# A minibinder on the surface of a macro domain

The surface covered by this binder belonged to a macro domain-containing protein. It comprised one side of a helix, a small patch of strand, and neighbouring loops that mixed glycines with hydrophobic and positively charged side chains.

Target sequence: MIFVFGSNLAGRHGKGAALHARQTYGAKYGVGVGPTGRAYAIPTKDEQIRTLPLECIAPYVTDFLAYARDNPHLEFAVTRIGCGLAGYMDVQIAPMFKAAPENCHLPDGWRSTHR

Starting binder sequence: MTLKELKKLFKKHKKPGIDEKIFGHIYDELDDYVKYNGLPENPEAFVKAAIANAKNVTEITRAQ

Co-folded model of the target and the binder:
């Protein structure tokens, strides 16, 4: 199971779910985008830990979904990237995952997209 | 509202079944969030979302 988490573009992974990804899933310091250890980093914050605009996050989610489709033998546990600590609501982020393939295990309610 | 009040609110919403290390990592992240983004407009909803995230990360990790 690949742990999919919200990162910063610098890959600092110093706190929150990113630190958990580093300590438990082998995510590498300095890798802020893409597969890293048993994890996948989707940036939700810039190099200065400021929340990225939704239009900046969406292409990274698109890249993740393409990676998941290209690797159907892998299973992905998707966290609520961008929600809570990055400041977005589920209704803002969940639609980005609308086309998620079946090997993506989305947060509760995200596949029921109209909240 | 202050950062201290937000962190107290986060602790107040702590639920059973959240891993203590994961809880701590997210608790510490509140400092950075407020430093770089300011206080949330809806602290109650923000904290509940952060707790839901902590529970989700715990469940994923324990299912492995």
């Amino acid at each position: 199971m690949i742990f999919v988490f919200g990162s910063n573009l610098a890959g600092r992974h110093g706190k929150g779910a990113a630190l958990h990804a580093r300590q438990t899933y082998g995510a590498k310091y300095g890798v802020g985008v893409g597969p890293t250890g048993r994890a996948y980093a989707i940036p939700t914050k810039d190099e200065q830990i400021r929340t990225l605009p939704l239009e900046c996050i969406a292409p990274y989610v698109t890249d993740f979904l393409a990676y998941a489709r290209d690797n159907p033998h892998l299973e992905f546990a998707v966290t609520r990237i961008g929600c809570g600590l990055a400041g977005y609501m589920d209704v803002q982020i969940a639609p980005m995952f609308k086309a998620a393939p079946e090997n993506c295990h989305l947060p509760d309610g995200w596949r029921s997209t109209h909240r | 509202m202050t950062l201290k009040e937000l962190k107290k609110l986060f602790k107040k919403h702590k639920k059973p079944g959240i891993d203590e290390k994961i809880f701590g990592h997210i608790y510490d992240e509140l400092d950075d969030y407020v430093k770089y983004n300011g206080l949330p407009e809806n602290p109650e909803a923000f904290v509940k979302a952060a707790i839901a995230n902590a529970k989700n990360v715990t469940e994923i990790t324990r299912a492995q």

The 64-residue binder met this surface mainly through its second and third helices. Helix 2 ran from the target's His20 past Gly16 and Lys15 to Leu85 and Ile49, while helix 3 reached from the target's Leu85 to Phe3, Ala77 and Thr79.

All structures and binding outcomes here were computer predictions, not measurements. Each design carried one swap, chosen by a script, and was compared with the parent sequence, meaning the best sequence found up to that point.

## Helix 2 and the edge of the interface

With His25 to Tyr in helix 2, the binder was predicted to hold the target about as strongly as before. Both residues lay against the target's Gly16, Leu19 and His20 and made a main-chain hydrogen bond with Gly16. Only histidine also hydrogen-bonded to the target's Gln23, so that bond was apparently dispensable or compensated for. The parent sequence stayed as it was.

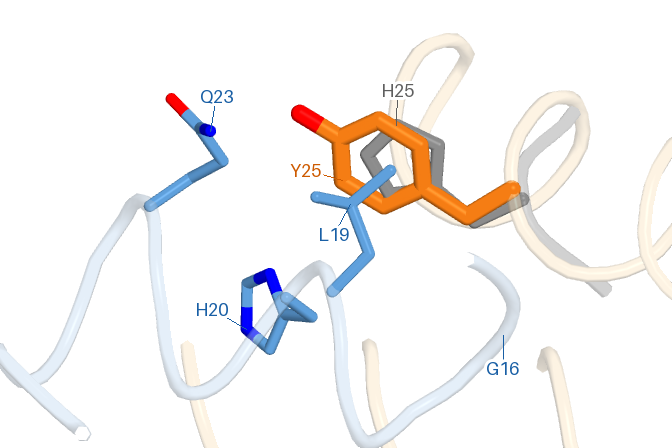
His25 to Tyr, with the old side chain in gray, the new one in orange, and the target's Gly16, Leu19, His20 and Gln23 in blue. Throughout, dashed lines are the polar contacts of just the one model drawn; some don't hold up in repeat predictions, and the text doesn't count them.

When Ala45 to Glu was applied to helix 3, predicted binding stayed essentially flat. Neither residue made lasting contact with the target, so the added charge presumably had no partner. The swap was not kept.

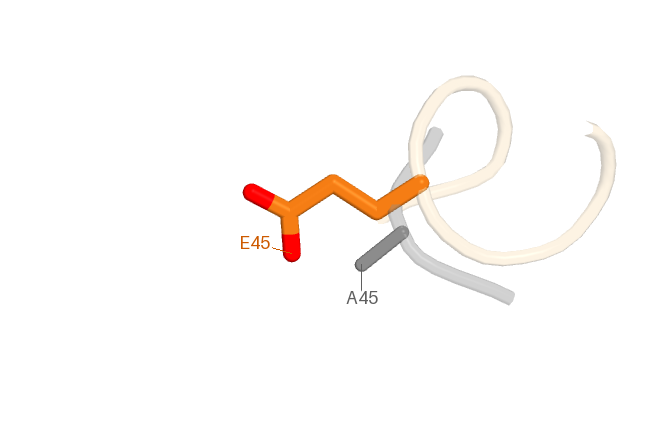
Ala45 to Glu, with no target residue near enough to be drawn.

Relative to the parent sequence, Tyr33 to Phe in helix 2 was expected to bind better. Tyrosine had rested on the target's Leu85, whereas phenylalanine also reached Ala86 and Gly87. The two differ only by a hydroxyl group, which is costly to bury without a hydrogen-bond partner, and removing it may have let the ring settle along the loop. Phe33 was carried forward.

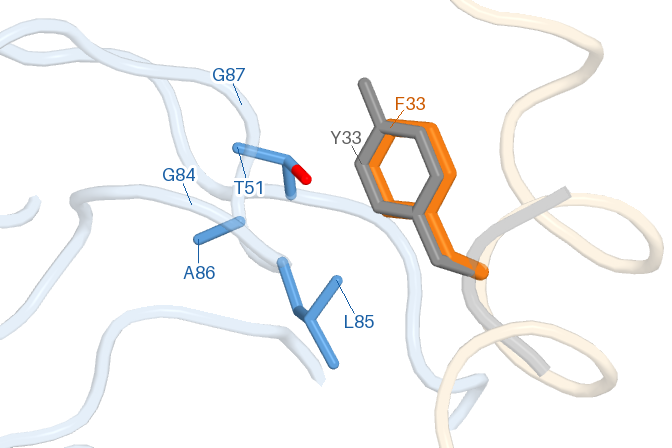
Tyr33 to Phe, beside the target's Thr51, Gly84, Leu85, Ala86 and Gly87.

## Facing the target's lysines and arginine

Edited by Asp28 to Thr in helix 2, the binder was predicted to bind less strongly. Aspartate had lain against the target's Lys15, but the new design could not be placed reliably on the target. Loss of a negative charge beside the lysine was a plausible cause, though there were no new contacts to check it against.

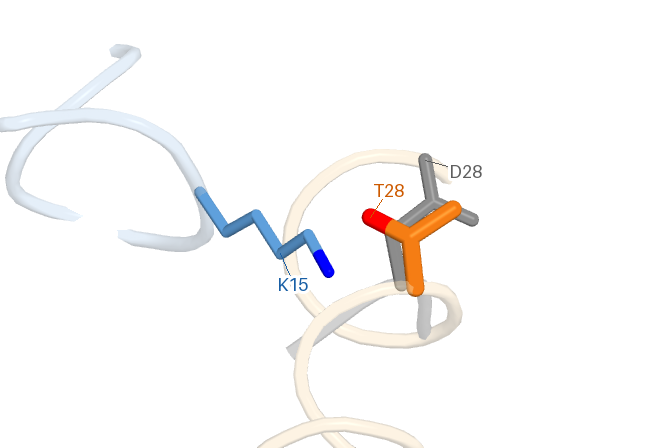
Asp28 to Thr, beside the target's Lys15.

When Ala52 to Tyr was made in helix 3, computed binding went down. Alanine had only grazed the target's Arg80, and tyrosine leaned on it fully. Elsewhere, however, the binder's Ile26 left the target's Leu85, its Phe33 left Gly87, and its Asn37 lost a hydrogen bond to the backbone of Ile49. The bulky ring seemed to gain a local contact by unsettling the other helix.

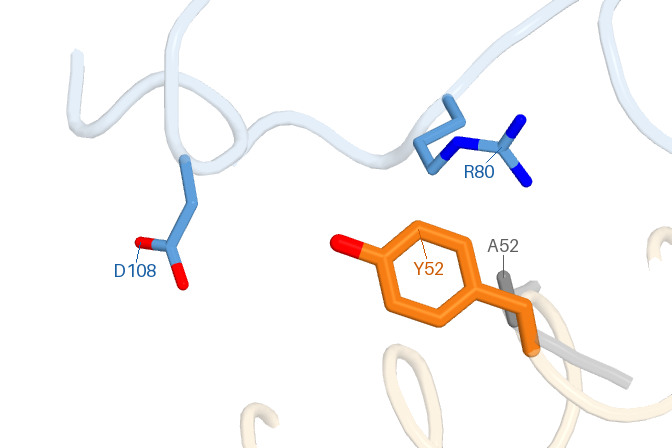
Ala52 to Tyr, with the target's Arg80 and Asp108.

Compared with the parent sequence, Glu29 to Asp in helix 2 was predicted to bind far worse. Glutamate had formed a salt bridge with the target's Lys45 while touching Lys15, Gly16 and Leu85. With aspartate, no dependable bound arrangement emerged. Since aspartate has the same charge but is one methylene group shorter, reach probably mattered here.

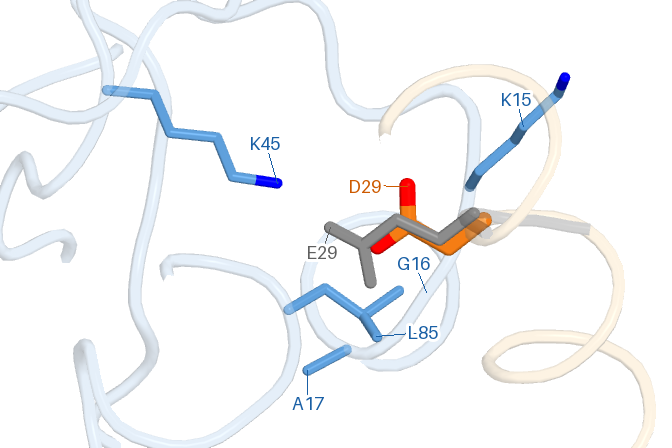
Glu29 to Asp, among the target's Lys15, Gly16, Ala17, Lys45 and Leu85.

With Ala52 to Lys, the binder was expected to bind about as strongly as the parent sequence. Lysine made fuller contact with the target's Arg80 than alanine had, but brought like charges together. The binder's Asn53 gained contact with the target's Gly84, while its Phe33 lost Gly87. These effects may have cancelled, and Ala52 stayed.

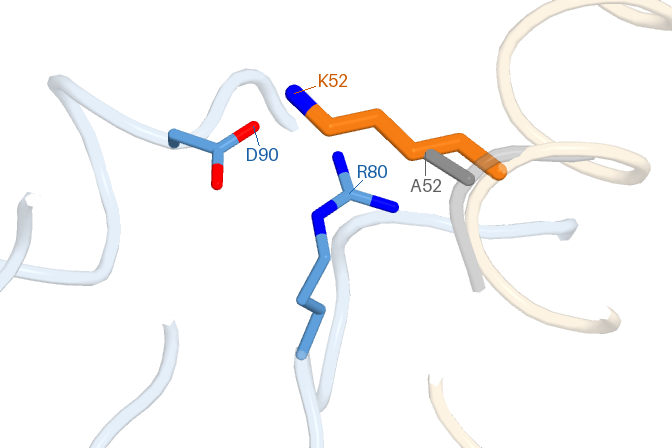
Ala52 to Lys, with the target's Arg80 and Asp90.

When Ala49 to His was introduced in helix 3, predicted binding fell. The alanine's backbone had hydrogen-bonded to the target's Arg80, but the position of the histidine design was too uncertain to read contacts from. Histidine offers the same backbone groups, so a lack of room for its ring was one possible explanation.

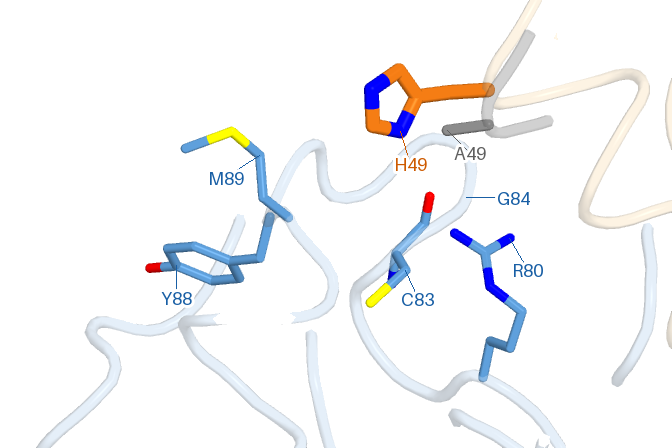
Ala49 to His, near the target's Arg80, Cys83, Gly84, Tyr88 and Met89.

## Around the target's loop glycines

Relative to the parent sequence, which now carried Phe33, His25 to Tyr was predicted to bind better. As before, tyrosine kept the contacts with the target's Gly16, Leu19 and His20 and gave up the hydrogen bond to Gln23. This time the binder's Ala49 also met the target's Met89, and its Asn56 met Arg80, suggesting a better seating of helix 3. A swap that was neutral in one background had helped in another, and Tyr25 was carried forward.

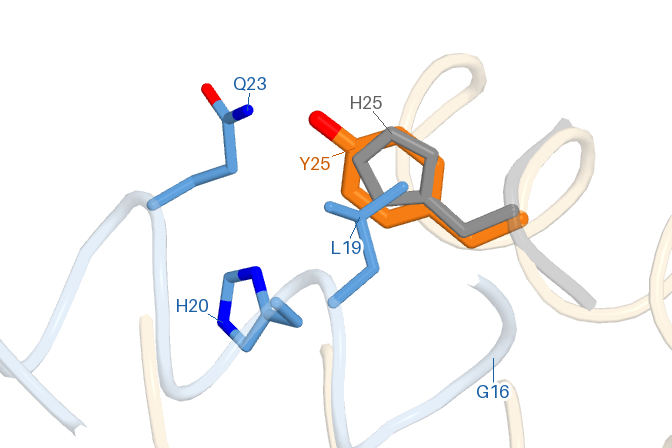
His25 to Tyr, beside the target's Gly16, Leu19, His20 and Gln23.

Edited by Asn53 to Asp in helix 3, the binder was predicted to bind much less strongly. Asparagine had hydrogen-bonded to the backbone of the target's Cys83, whereas aspartate merely touched Gly84. The binder's Phe33, Phe46 and Ala49 also lost the target's Gly87, Gly84 and Met89, respectively. An amide can donate a hydrogen bond to a backbone carbonyl and a carboxylate cannot, which may explain why such similar shapes fared so differently.

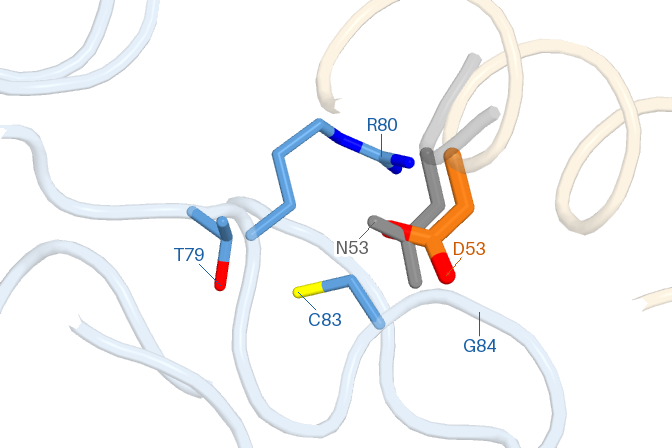
Asn53 to Asp, with the target's Thr79, Arg80, Cys83 and Gly84.

When Ile26 to Tyr was applied to helix 2, computed binding rose sharply. Tyrosine retained isoleucine's contacts with the target's Gly16 and Leu85 and added Ala17. In helix 3, the binder's Ala50 met the target's Gly84, its Val57 met Thr79, and its Asn53 gained a hydrogen bond to the backbone of Arg80. Although the binder's Asn37 lost a hydrogen bond to the target's Thr51, the larger side chain probably filled the space between the loops better. Tyr26 joined the parent sequence.

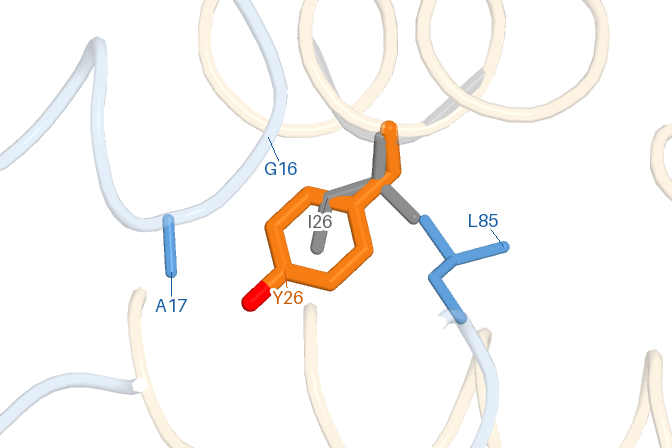
Ile26 to Tyr, with the target's Gly16, Ala17 and Leu85.

## The charged side chains of the target's loops

Against this new parent sequence, Ala52 to Tyr was expected to bind far worse. Again a glancing contact with the target's Arg80 became a full one, and the binder's Asn53 gained a hydrogen bond to that arginine. Yet the binder's Leu30 lost the target's Leu85, and its Phe33 lost Ala86 and Gly87. In both backgrounds, tyrosine here appeared to cost helix 2 some of its packing.

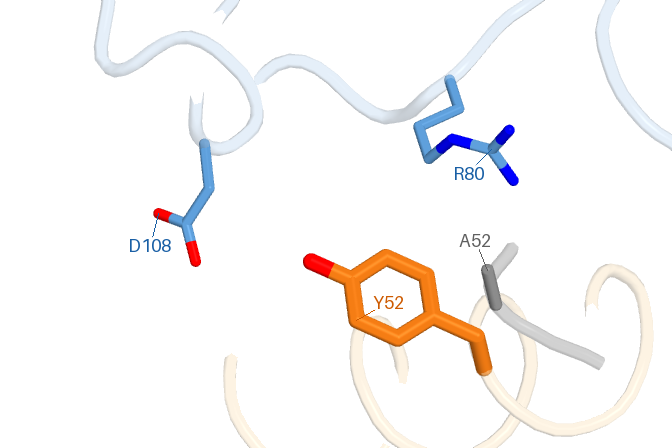
Ala52 to Tyr, near the target's Arg80 and Asp108.

With Glu29 to Ser, the binder was predicted to bind much more weakly. Serine still touched the target's Leu85 and hydrogen-bonded to the backbone of Gly16, but the Lys45 salt bridge and Lys15 contact disappeared. The binder's Leu30, Asn37 and Ala45 also lost interactions, though its Asn53 gained a hydrogen bond to the target's Arg80. Taken with the aspartate design, this suggested that the position needed both length and charge.

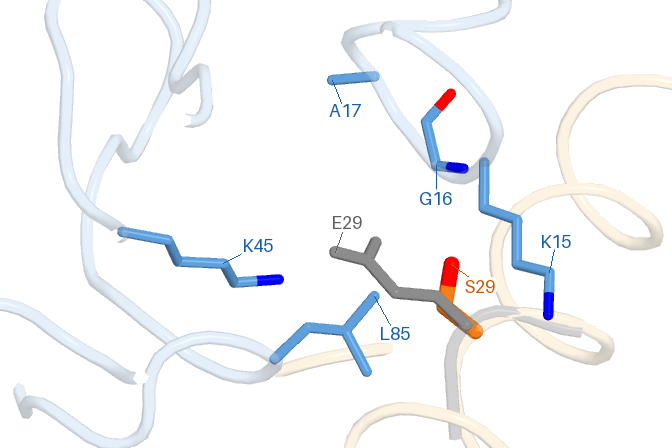
Glu29 to Ser, among the target's Lys15, Gly16, Ala17, Lys45 and Leu85.

When Asp28 to Asn was made, modelled binding dropped steeply. Asparagine lay against the target's Lys15 as aspartate had, and the backbone of the binder's Ala49 gained a hydrogen bond to the target's Arg80, so the contacts did not explain the loss. Threonine and asparagine both removed a negative charge, however, making attraction to the lysine a reasonable inference.

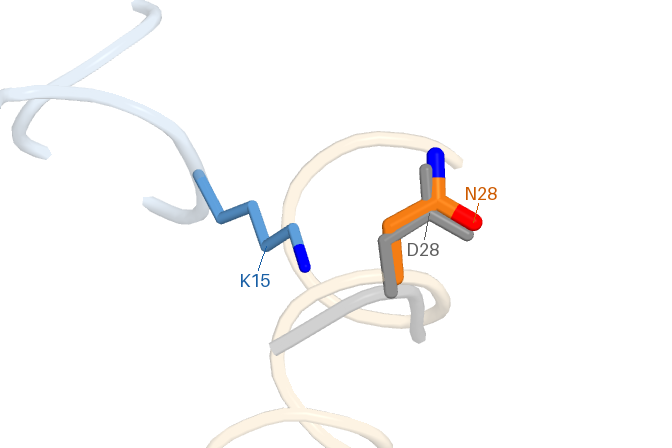
Asp28 to Asn, beside the target's Lys15.

## Beside the target's helix

Relative to the parent sequence, Gln64 to Met at the binder's C-terminus was predicted to bind far worse. Both residues touched the target's Met1 and Tyr25. Farther away, the binder's Ala45 and Ala49 lost the target's Met89 and its Phe46 lost Gly87, while its Asn53 gained a hydrogen bond to Arg80. Helix 3 may have shifted, but the local contacts gave no reason why.

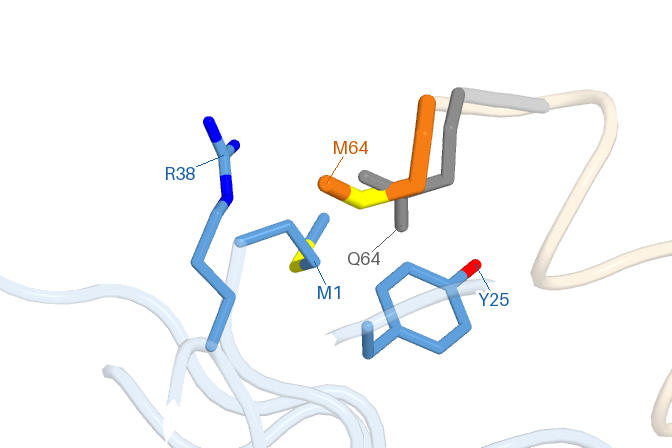
Gln64 to Met, with the target's Met1, Tyr25 and Arg38.

Edited by Tyr25 to Ile, the binder was expected to bind less strongly. Isoleucine preserved the main-chain hydrogen bond and the contacts with the target's Gly16, Leu19 and His20, and the binder's Lys21 gained a hydrogen bond to the target's Gln23. No lost contact accounted for the result, although a flat ring may have covered this surface better than a branched chain. Tyrosine was retained.

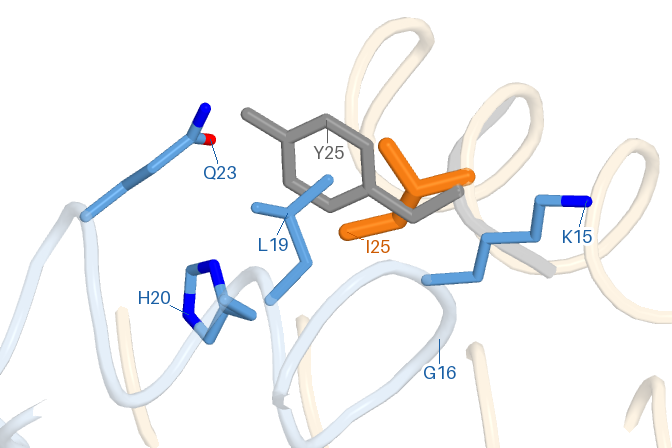
Tyr25 to Ile in the binder, beside the target's Lys15, Gly16, Leu19, His20 and Gln23.

## The interface as a whole

The best design combined Tyr33 to Phe, His25 to Tyr and Ile26 to Tyr, all in helix 2. It was predicted to bind far better than the starting sequence, and its interface was modelled with confidence.

Final binder sequence: MTLKELKKLFKKHKKPGIDEKIFGYYYDELDDFVKYNGLPENPEAFVKAAIANAKNVTEITRAQ

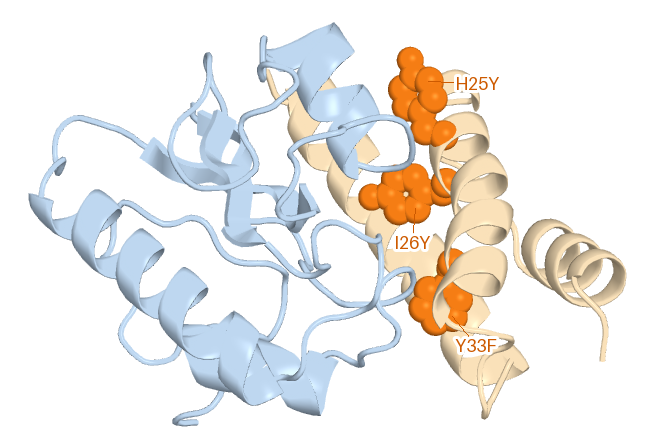
The whole final complex, with the target in pale blue, the binder in pale orange, and the side chains that differ from the start as orange spheres.

The predictions favored aromatic side chains along the binder's helix 2: tyrosine at position 25 over the target's Gly16, Leu19 and His20, tyrosine at 26 against Gly16, Ala17 and Leu85, and phenylalanine at 33 along Leu85 to Gly87. They also favored acidic binder residues facing the target's lysines, with Asp28 beside Lys15 and the longer Glu29 reaching Lys45.

On the binder's helix 3 and tail, they favored keeping Asn53 as a hydrogen-bond partner for the target's backbone, alanine at 49 and glutamine at 64. Position 52 tolerated alanine or lysine. The changes they argued against were neutralizing Asp28, shortening Glu29, turning Asn53 into an acid, placing a ring at 49 or 52, and ending the chain with methionine.